Student: The target is lipoate--protein ligase, or possibly one domain of it: MYYGEFKAPKGVIKVSLALTGGVISEIHLSGDFFMYPEEALDDLEQLLVGAKAERAELSKLIEHFYEQRQIQAPMLTPDCFVEAIMRAVRR

The starting nanobody, numbered sequentially along its chain, is: QVQLVESGGGLVQPGGSLRLSCAASRSLSSFFLMGWYRQAPGKERESVASHFLGGTKGYADSVKGRFTISRDNAKNTVYLQMNSLKPEDTAVYYCTTIERETLEESWGQGTQVTVSS

Co-folded model of the target and the binder:
């Protein structure tokens, strides 16, 4: 299991993940921040399983998720999650 | 350049069903994301359904439970099954893809879906 954190202006994103062949096989997202819809964080976890742990792919995936689900998370951008994940992988 | 050809649109009564198809000019395994957007007159485009390479599917809240995205890898085709259609589902539906290697987006020409009494 890999672990990473990213301190955003309105909270901290915490990531715990496992990789199989460079692909995310398990991931847990947590932290002290606001996100709407309420179920979005769990849905994002499921979405990330099967993604390559690479910045460009993760950015596209999370940006699309934000758009499709109309995510409302003050000062918590897709890049915040990408950074947290990349910090976990690059330990 | 990826070519995407949509079909299956048409006029349907409220409560009805339609199946949209999108034939791609390349193997579906080359796409990081495949999905459907729609645009109603005077409104912005919105993503309604997505199918990711990892198998996860995503839906806009407005269509969740009514629409199902699927694919047939042998036919290089993506489908959108639309059930319990409502007048507010009236729009041009676009098939979209994002290539895995380049992350380049491609769009089809669109197919009209009209839900009216």
């Amino acid at each position: 299991m890999y672990y990473g954190e990213f301190k955003a202006p309105k909270g901290v994103i915490k990531v715990s993940l496992a990789l199989t062949g460079g692909v995310i096989s398990e991931i847990h997202l947590s932290g002290d921040f606001f996100m709407y819809p309420e179920e979005a964080l769990d849905d994002l976890e499921q979405l990330l399983v099967g993604a390559k742990a690479e910045r460009a792919e993760l950015s596209k995936l999370i940006e699309h998720f934000y758009e499709q689900r109309q995510i409302q998370a003050p000062m918590l951008t897709p890049d915040c999650f990408v950074e947290a994940i990349m910090r976990a992988v690059r330990r | 350049q990826v070519q995407l050809v949509e079909s299956g649109g048409g006029l349907v009564q409220p409560g009805g069903s339609l199946r949209l198809s999108c034939a791609a000019s390349r193997s579906l395994s080359s796409f990081f994301l495949m999905g459907w957007y729609r645009q109603a007159p005077g409104k912005e485009r919105e993503s309604v359904a997505s199918h990711f390479l990892g198998g996860t599917k995503g839906y806009a809240d407005s269509v969740k439970g009514r629409f199902t995205i699927s694919r047939d890898n042998a036919k290089n085709t993506v489908y959108l099954q639309m059930n319990s259609l409502k007048p507010e589902d009236t729009a041009v539906y676009y098939c979209t893809t994002i290539e895995r290697e380049t992350l380049e987006e491609s769009w089809g020409q669109g197919t009209q879906v009209t839900v009216s009494s």

Tutor: Every structure and binding effect here is a computed estimate, plausible but not measured.

Student: What happens with glycine 58 to leucine, in the binder's CDR2?

Tutor: Predicted binding is weaker. The backbone of Gly58 hydrogen bonds to the target's Gln68, and with leucine the complex has no reliable placement. A branched side chain may crowd that close approach.

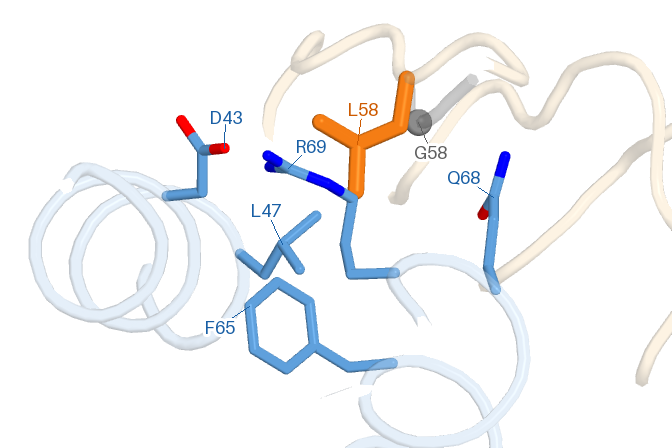
Glycine 58 to leucine near the target's Leu47, Phe65 and Gln68, with the old side chain gray, the new one orange and target residues blue. Only one of the repeated predictions is pictured each time, with dashes for its possible hydrogen bonds; only those that persist from model to model count as bonds in the text.

Student: And glycine 58 to tyrosine?

Tutor: Predicted binding is much weaker, again without a trustworthy arrangement. A ring is presumably hard to fit where the binder's backbone meets the target's Gln68. The starting design remains the baseline.

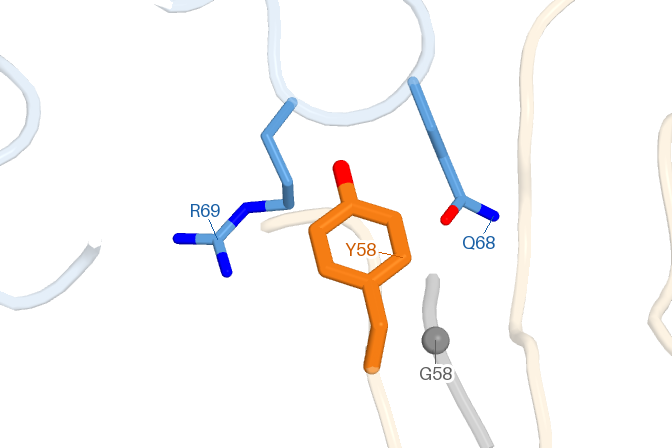
Glycine 58 to tyrosine, with the target's Gln68 and Arg69.

Student: Next door, what about tyrosine 59 to phenylalanine?

Tutor: That is predicted to be neutral. Both residues hydrogen bond to the target's Gln68 through their backbone, so the hydroxyl seems dispensable. The baseline keeps tyrosine.

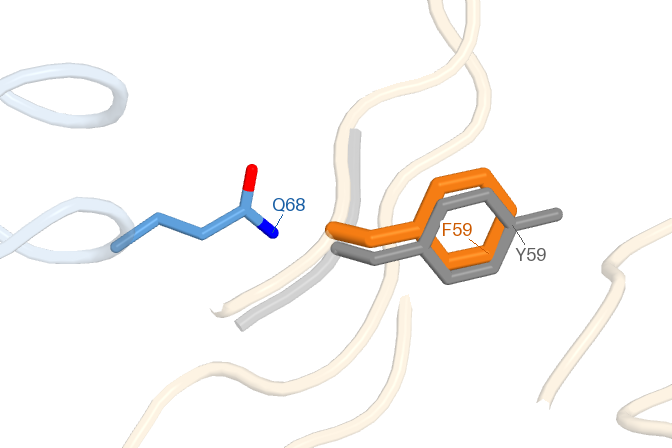
Tyrosine 59 to phenylalanine, with the target's Gln68.

Student: In CDR3, how does arginine 100 to lysine fare?

Tutor: It is predicted to diminish binding sharply. Arg100 forms a salt bridge with the target's Glu57 and rests against Lys52, despite their like charges. The lysine variant cannot be placed with confidence, which suggests that charge alone is insufficient without arginine's reach and flat, hydrogen-bonding tip.

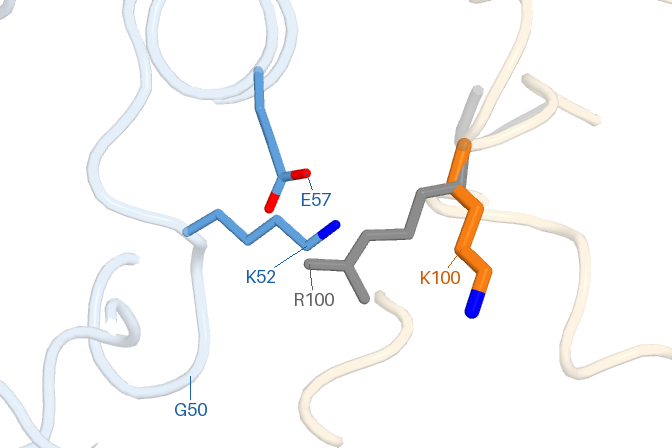
Arginine 100 to lysine, overlaid on the baseline pose, with the target's Lys52 and Glu57.

Student: What does leucine 53 to isoleucine do in CDR2?

Tutor: The modelled interaction gets stronger. Leu53 has no consistent contact, whereas Ile53 grazes the target's loop at Gly50 and Ala51. The binder's framework Ser47 also gains a hydrogen bond to the target's His64. Branching nearer the backbone may help seat CDR2, though such light contact hardly settles the cause. This variant becomes the baseline.

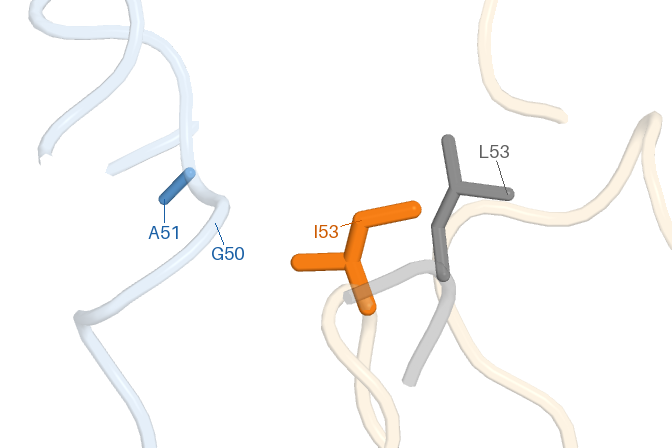
Leucine 53 to isoleucine, with the target's Gly50 and Ala51.

Student: With Ile53 in place, what comes of glycine 58 to leucine?

Tutor: Predicted binding is far weaker, and the docking is uncertain. Space for the backbone bond to the target's Gln68 apparently remains tight.

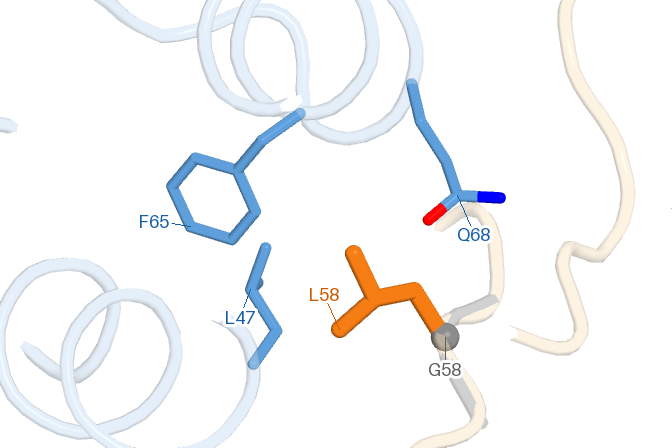
Glycine 58 to leucine, overlaid on the baseline pose, with the target's Leu47, Phe65 and Gln68.

Student: And serine 50 to leucine, also in CDR2?

Tutor: The swap is predicted to be strongly deleterious. The binder's Ser50 hydrogen bonds to His64 and Gln68 on a target helix. No dependable pose emerges with leucine, whose larger, nonpolar side chain cannot supply those bonds.

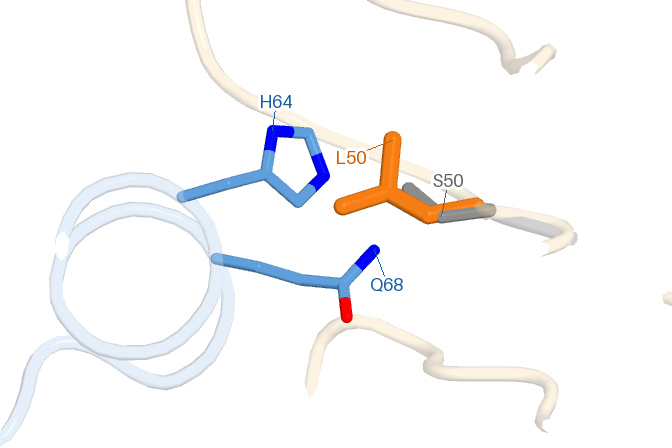
Serine 50 to leucine, overlaid on the baseline pose, with the target's His64 and Gln68.

Student: What about glycine 54 to aspartate in the same loop?

Tutor: The modelled interaction gets much weaker. Gly54 just brushes the target's Val49 and Gly50, and the aspartate variant has no clear placement. The loop may need glycine's flexibility, or lack room for a charged group.

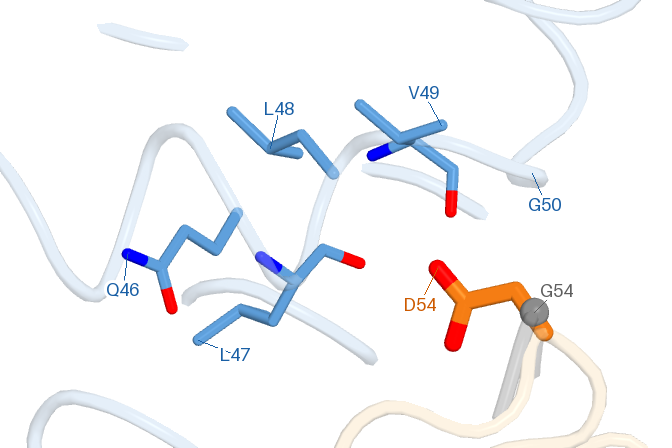
Glycine 54 to aspartate, overlaid on the baseline pose, with the target's Val49 and Gly50.

Student: Over in CDR1, how does leucine 33 to alanine do?

Tutor: Predicted binding is considerably weaker. Leu33 lies against the target's His64, while alanine leaves the pose in doubt. A lone methyl group probably falls short of the ring.

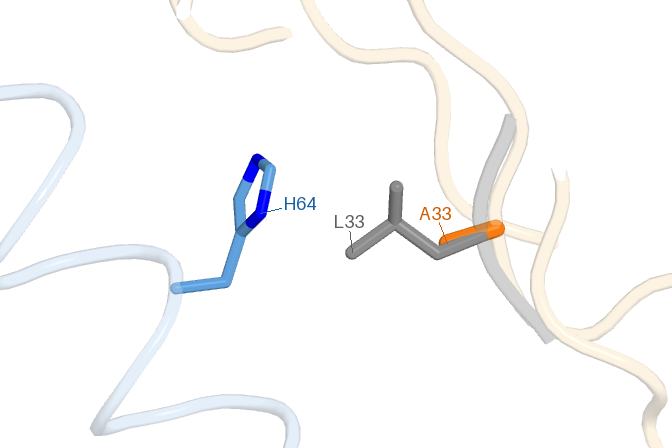
Leucine 33 to alanine, overlaid on the baseline pose, with the target's His64.

Student: What is the effect of leucine 103 to isoleucine in CDR3?

Tutor: It is predicted to diminish binding greatly. Both residues sit against the target's Ala56 and Lys60, so the contacts do not explain the loss. Isoleucine's shape might suit this loop less well.

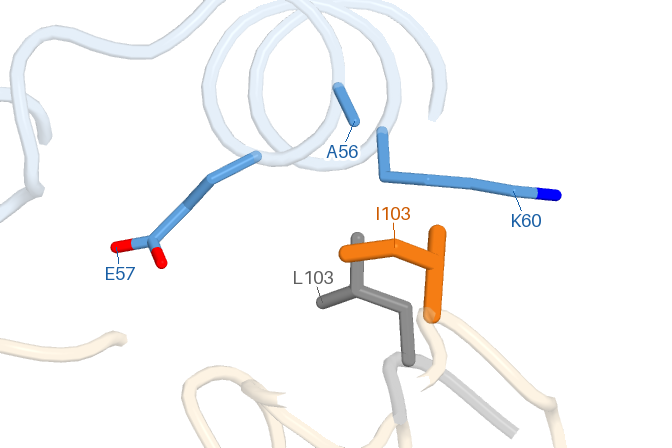
Leucine 103 to isoleucine, with the target's Ala56, Glu57 and Lys60.

Student: And glycine 58 to arginine?

Tutor: Predicted binding is far weaker, with no credible docking. Aliphatic, aromatic and charged replacements all fare poorly here, suggesting that glycine's smallness lets the backbone reach the target's Gln68.

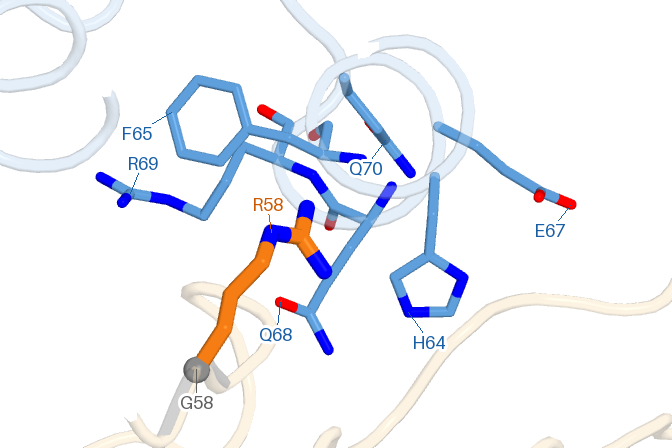
Glycine 58 to arginine, overlaid on the baseline pose, with the target's Glu67, Gln68 and Arg69.

Student: In CDR1, what follows from phenylalanine 32 to histidine?

Tutor: That is predicted to be highly deleterious. Phe32 nestles against the target's Glu57, Lys60 and Leu61. Histidine touches and hydrogen bonds to Glu57 but leaves the other two. The binder's Thr56 gains contact with the target's Gln46, but Ser47 loses its bond to His64, and Tyr37 and Arg100 no longer press against Glu67 and Lys52, respectively. A polar bond seems a poor trade for covering the greasy Leu61.

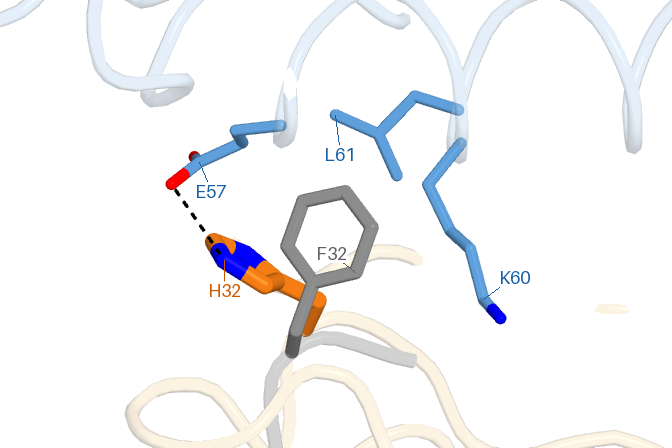
Phenylalanine 32 to histidine, with the target's Glu57, Lys60 and Leu61.

Student: What about leucine 33 to threonine?

Tutor: The modelled interaction gets much weaker, and the binder's position is unresolved. Like alanine, threonine is shorter than leucine and probably covers the target's His64 poorly.

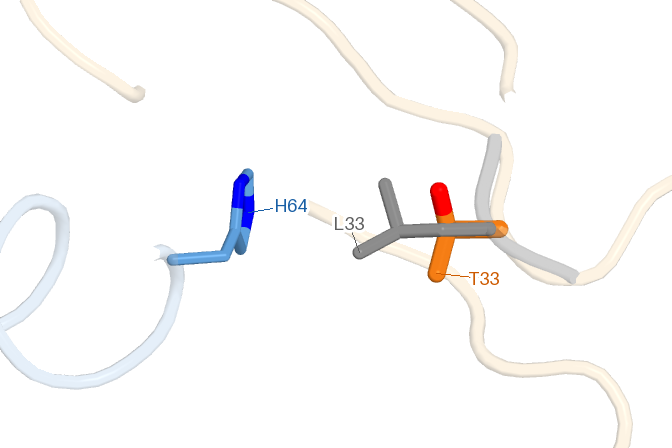
Leucine 33 to threonine, overlaid on the baseline pose, with the target's His64.

Student: How does phenylalanine 32 to tyrosine turn out?

Tutor: Predicted binding is much weaker. Tyrosine keeps the target's Glu57 and Leu61 but exchanges Lys60 for Ala51, and the binder's Leu103 picks up Glu57. Meanwhile, the binder's Ser47 loses its bond to His64, and its Asp61 parts from both Glu39 and its salt-bridge partner Arg69. Accommodating the hydroxyl may shift the whole nanobody.

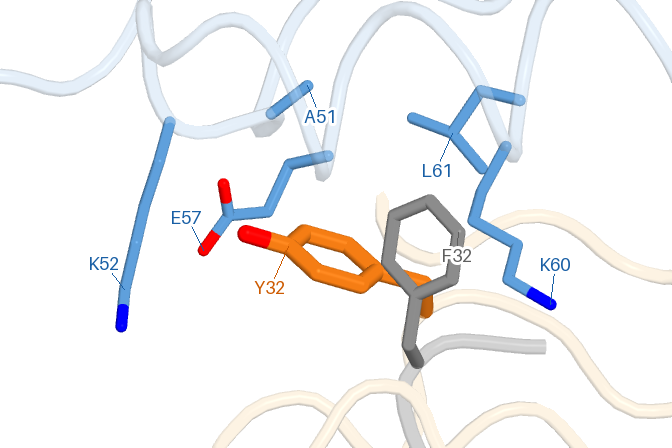
Phenylalanine 32 to tyrosine, with the target's Ala51, Glu57, Lys60 and Leu61.

Student: And serine 50 to histidine?

Tutor: It is predicted to diminish binding severely, and no firm pose is found. Histidine can form hydrogen bonds, but its ring is likely too bulky for serine's place beside the target's His64 and Gln68.

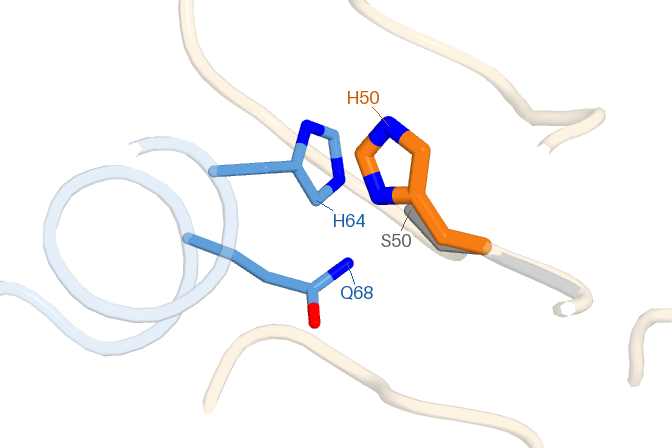
Serine 50 to histidine, overlaid on the baseline pose, with the target's His64 and Gln68.

Student: What happens with isoleucine 53 to arginine?

Tutor: Predicted binding is far weaker. Ile53 skims the target's Gly50 and Ala51, whereas the arginine variant has no convincing fit. That stretch of loop probably suits a compact nonpolar neighbor better than a long, charged one.

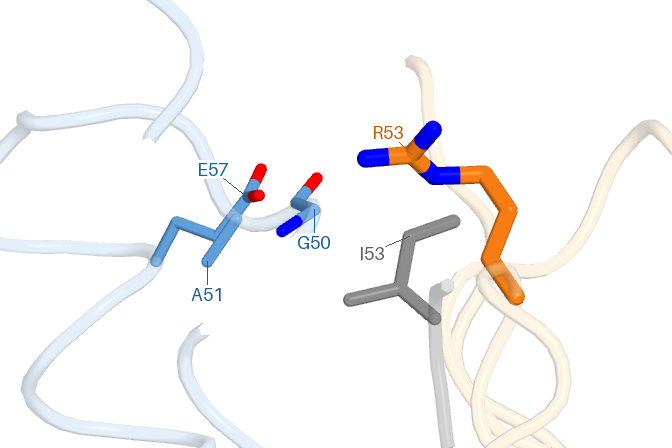
Isoleucine 53 to arginine, overlaid on the baseline pose, with the target's Gly50, Ala51 and Glu57.

Student: What about arginine 100 to tyrosine?

Tutor: The swap is predicted to be very deleterious, leaving the docking uncertain. Tyrosine cannot form a salt bridge with the target's Glu57. Together with the lysine result, this suggests that both arginine's charge and its shape matter.

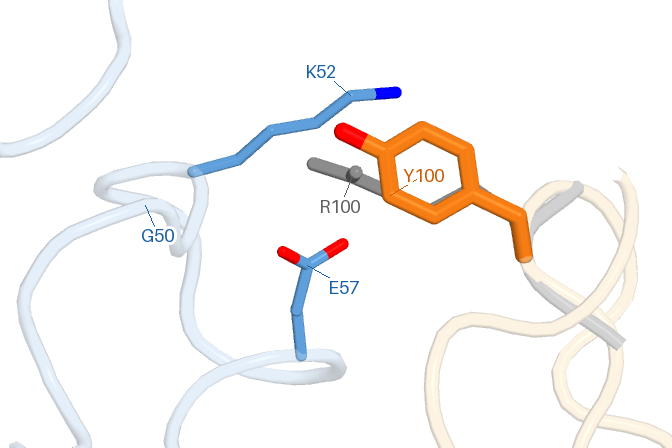
Arginine 100 to tyrosine, overlaid on the baseline pose, with the target's Lys52 and Glu57.

Student: And phenylalanine 32 to leucine?

Tutor: That is predicted to boost binding. Leu32 gives up the target's Lys60 but stays against Glu57 and Leu61. The binder's Arg100 now also nestles against Glu57, and its Thr56 against Gln46, although Asp61 loses its salt bridge with Arg69. Leucine plausibly covers Leu61 without the polarity of histidine or tyrosine, while leaving its neighbors more room. It joins Ile53 in the baseline.

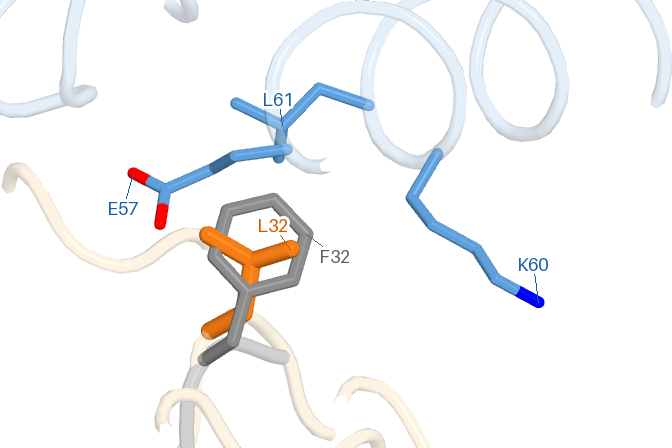
Phenylalanine 32 to leucine, with the target's Glu57, Lys60 and Leu61.

Student: On that baseline, what does serine 50 to leucine do?

Tutor: The modelled interaction gets far weaker. Leucine touches the target's His64 and Gln68 but lacks serine's hydrogen bonds to them. The binder's Tyr37 also loses contact with His64 and its Thr56 with Gln46, while its Asp61 moves away from the like-charged Glu39. Nonpolar bulk appears to be no substitute for a small hydroxyl here.

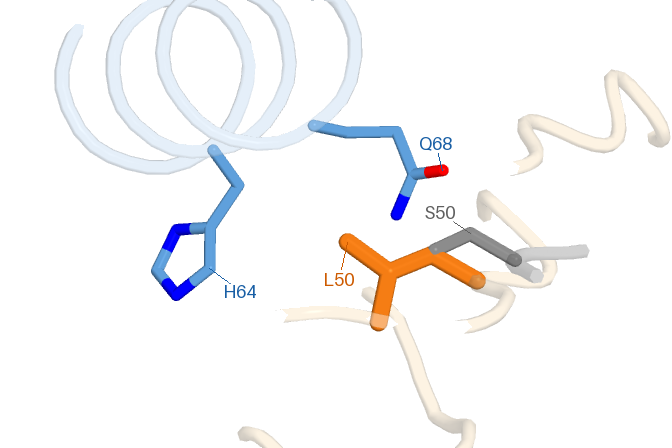
Serine 50 to leucine, with the target's His64 and Gln68.

Student: Which design comes out best overall?

Tutor: The one combining leucine 53 to isoleucine with phenylalanine 32 to leucine. Its predicted binding is much stronger than the starting design's, and its interface is modelled with confidence.

Its sequence is: QVQLVESGGGLVQPGGSLRLSCAASRSLSSFLLMGWYRQAPGKERESVASHFIGGTKGYADSVKGRFTISRDNAKNTVYLQMNSLKPEDTAVYYCTTIERETLEESWGQGTQVTVSS

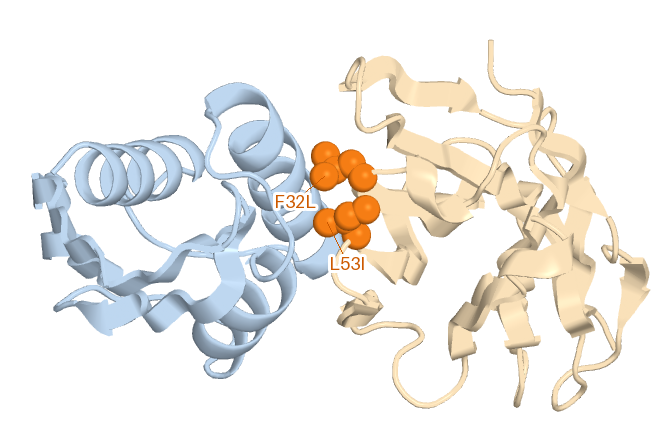
The whole final complex, with the target pale blue, the binder pale orange and the side chains that differ from the start as orange spheres.

Student: So what does this target want from a binder?

Tutor: The predictions favor small polar groups around the target's His64 and Gln68, supplied by the binder's Ser47 and Ser50, with Gly58 bringing its backbone close to Gln68. The binder's Leu33, Tyr37 and Phe52 surround His64, with Tyr37 also bonding to Glu67 and Phe52 covering Leu47 and Leu61. Its Thr56 bonds to the backbone of the target's Gln46. Ser47, Tyr37, Phe52 and Thr56 are never swapped, so their best side chains remain open.

Around the target's Glu57, the predictions favor leucine at binder position 32 to cover Leu61, arginine at 100 for the salt bridge, and leucine at 103 against Ala56 and Lys60. Beside the target's loop at Gly50, they favor the binder's Ile53 and Gly54.

In the binder, they argue against bulk at 50 or 58, charge at 53 or 54, shorter side chains at 33 and polar rings at 32. Even similar residues need caution: lysine at 100 and isoleucine at 103 are both predicted to weaken binding greatly.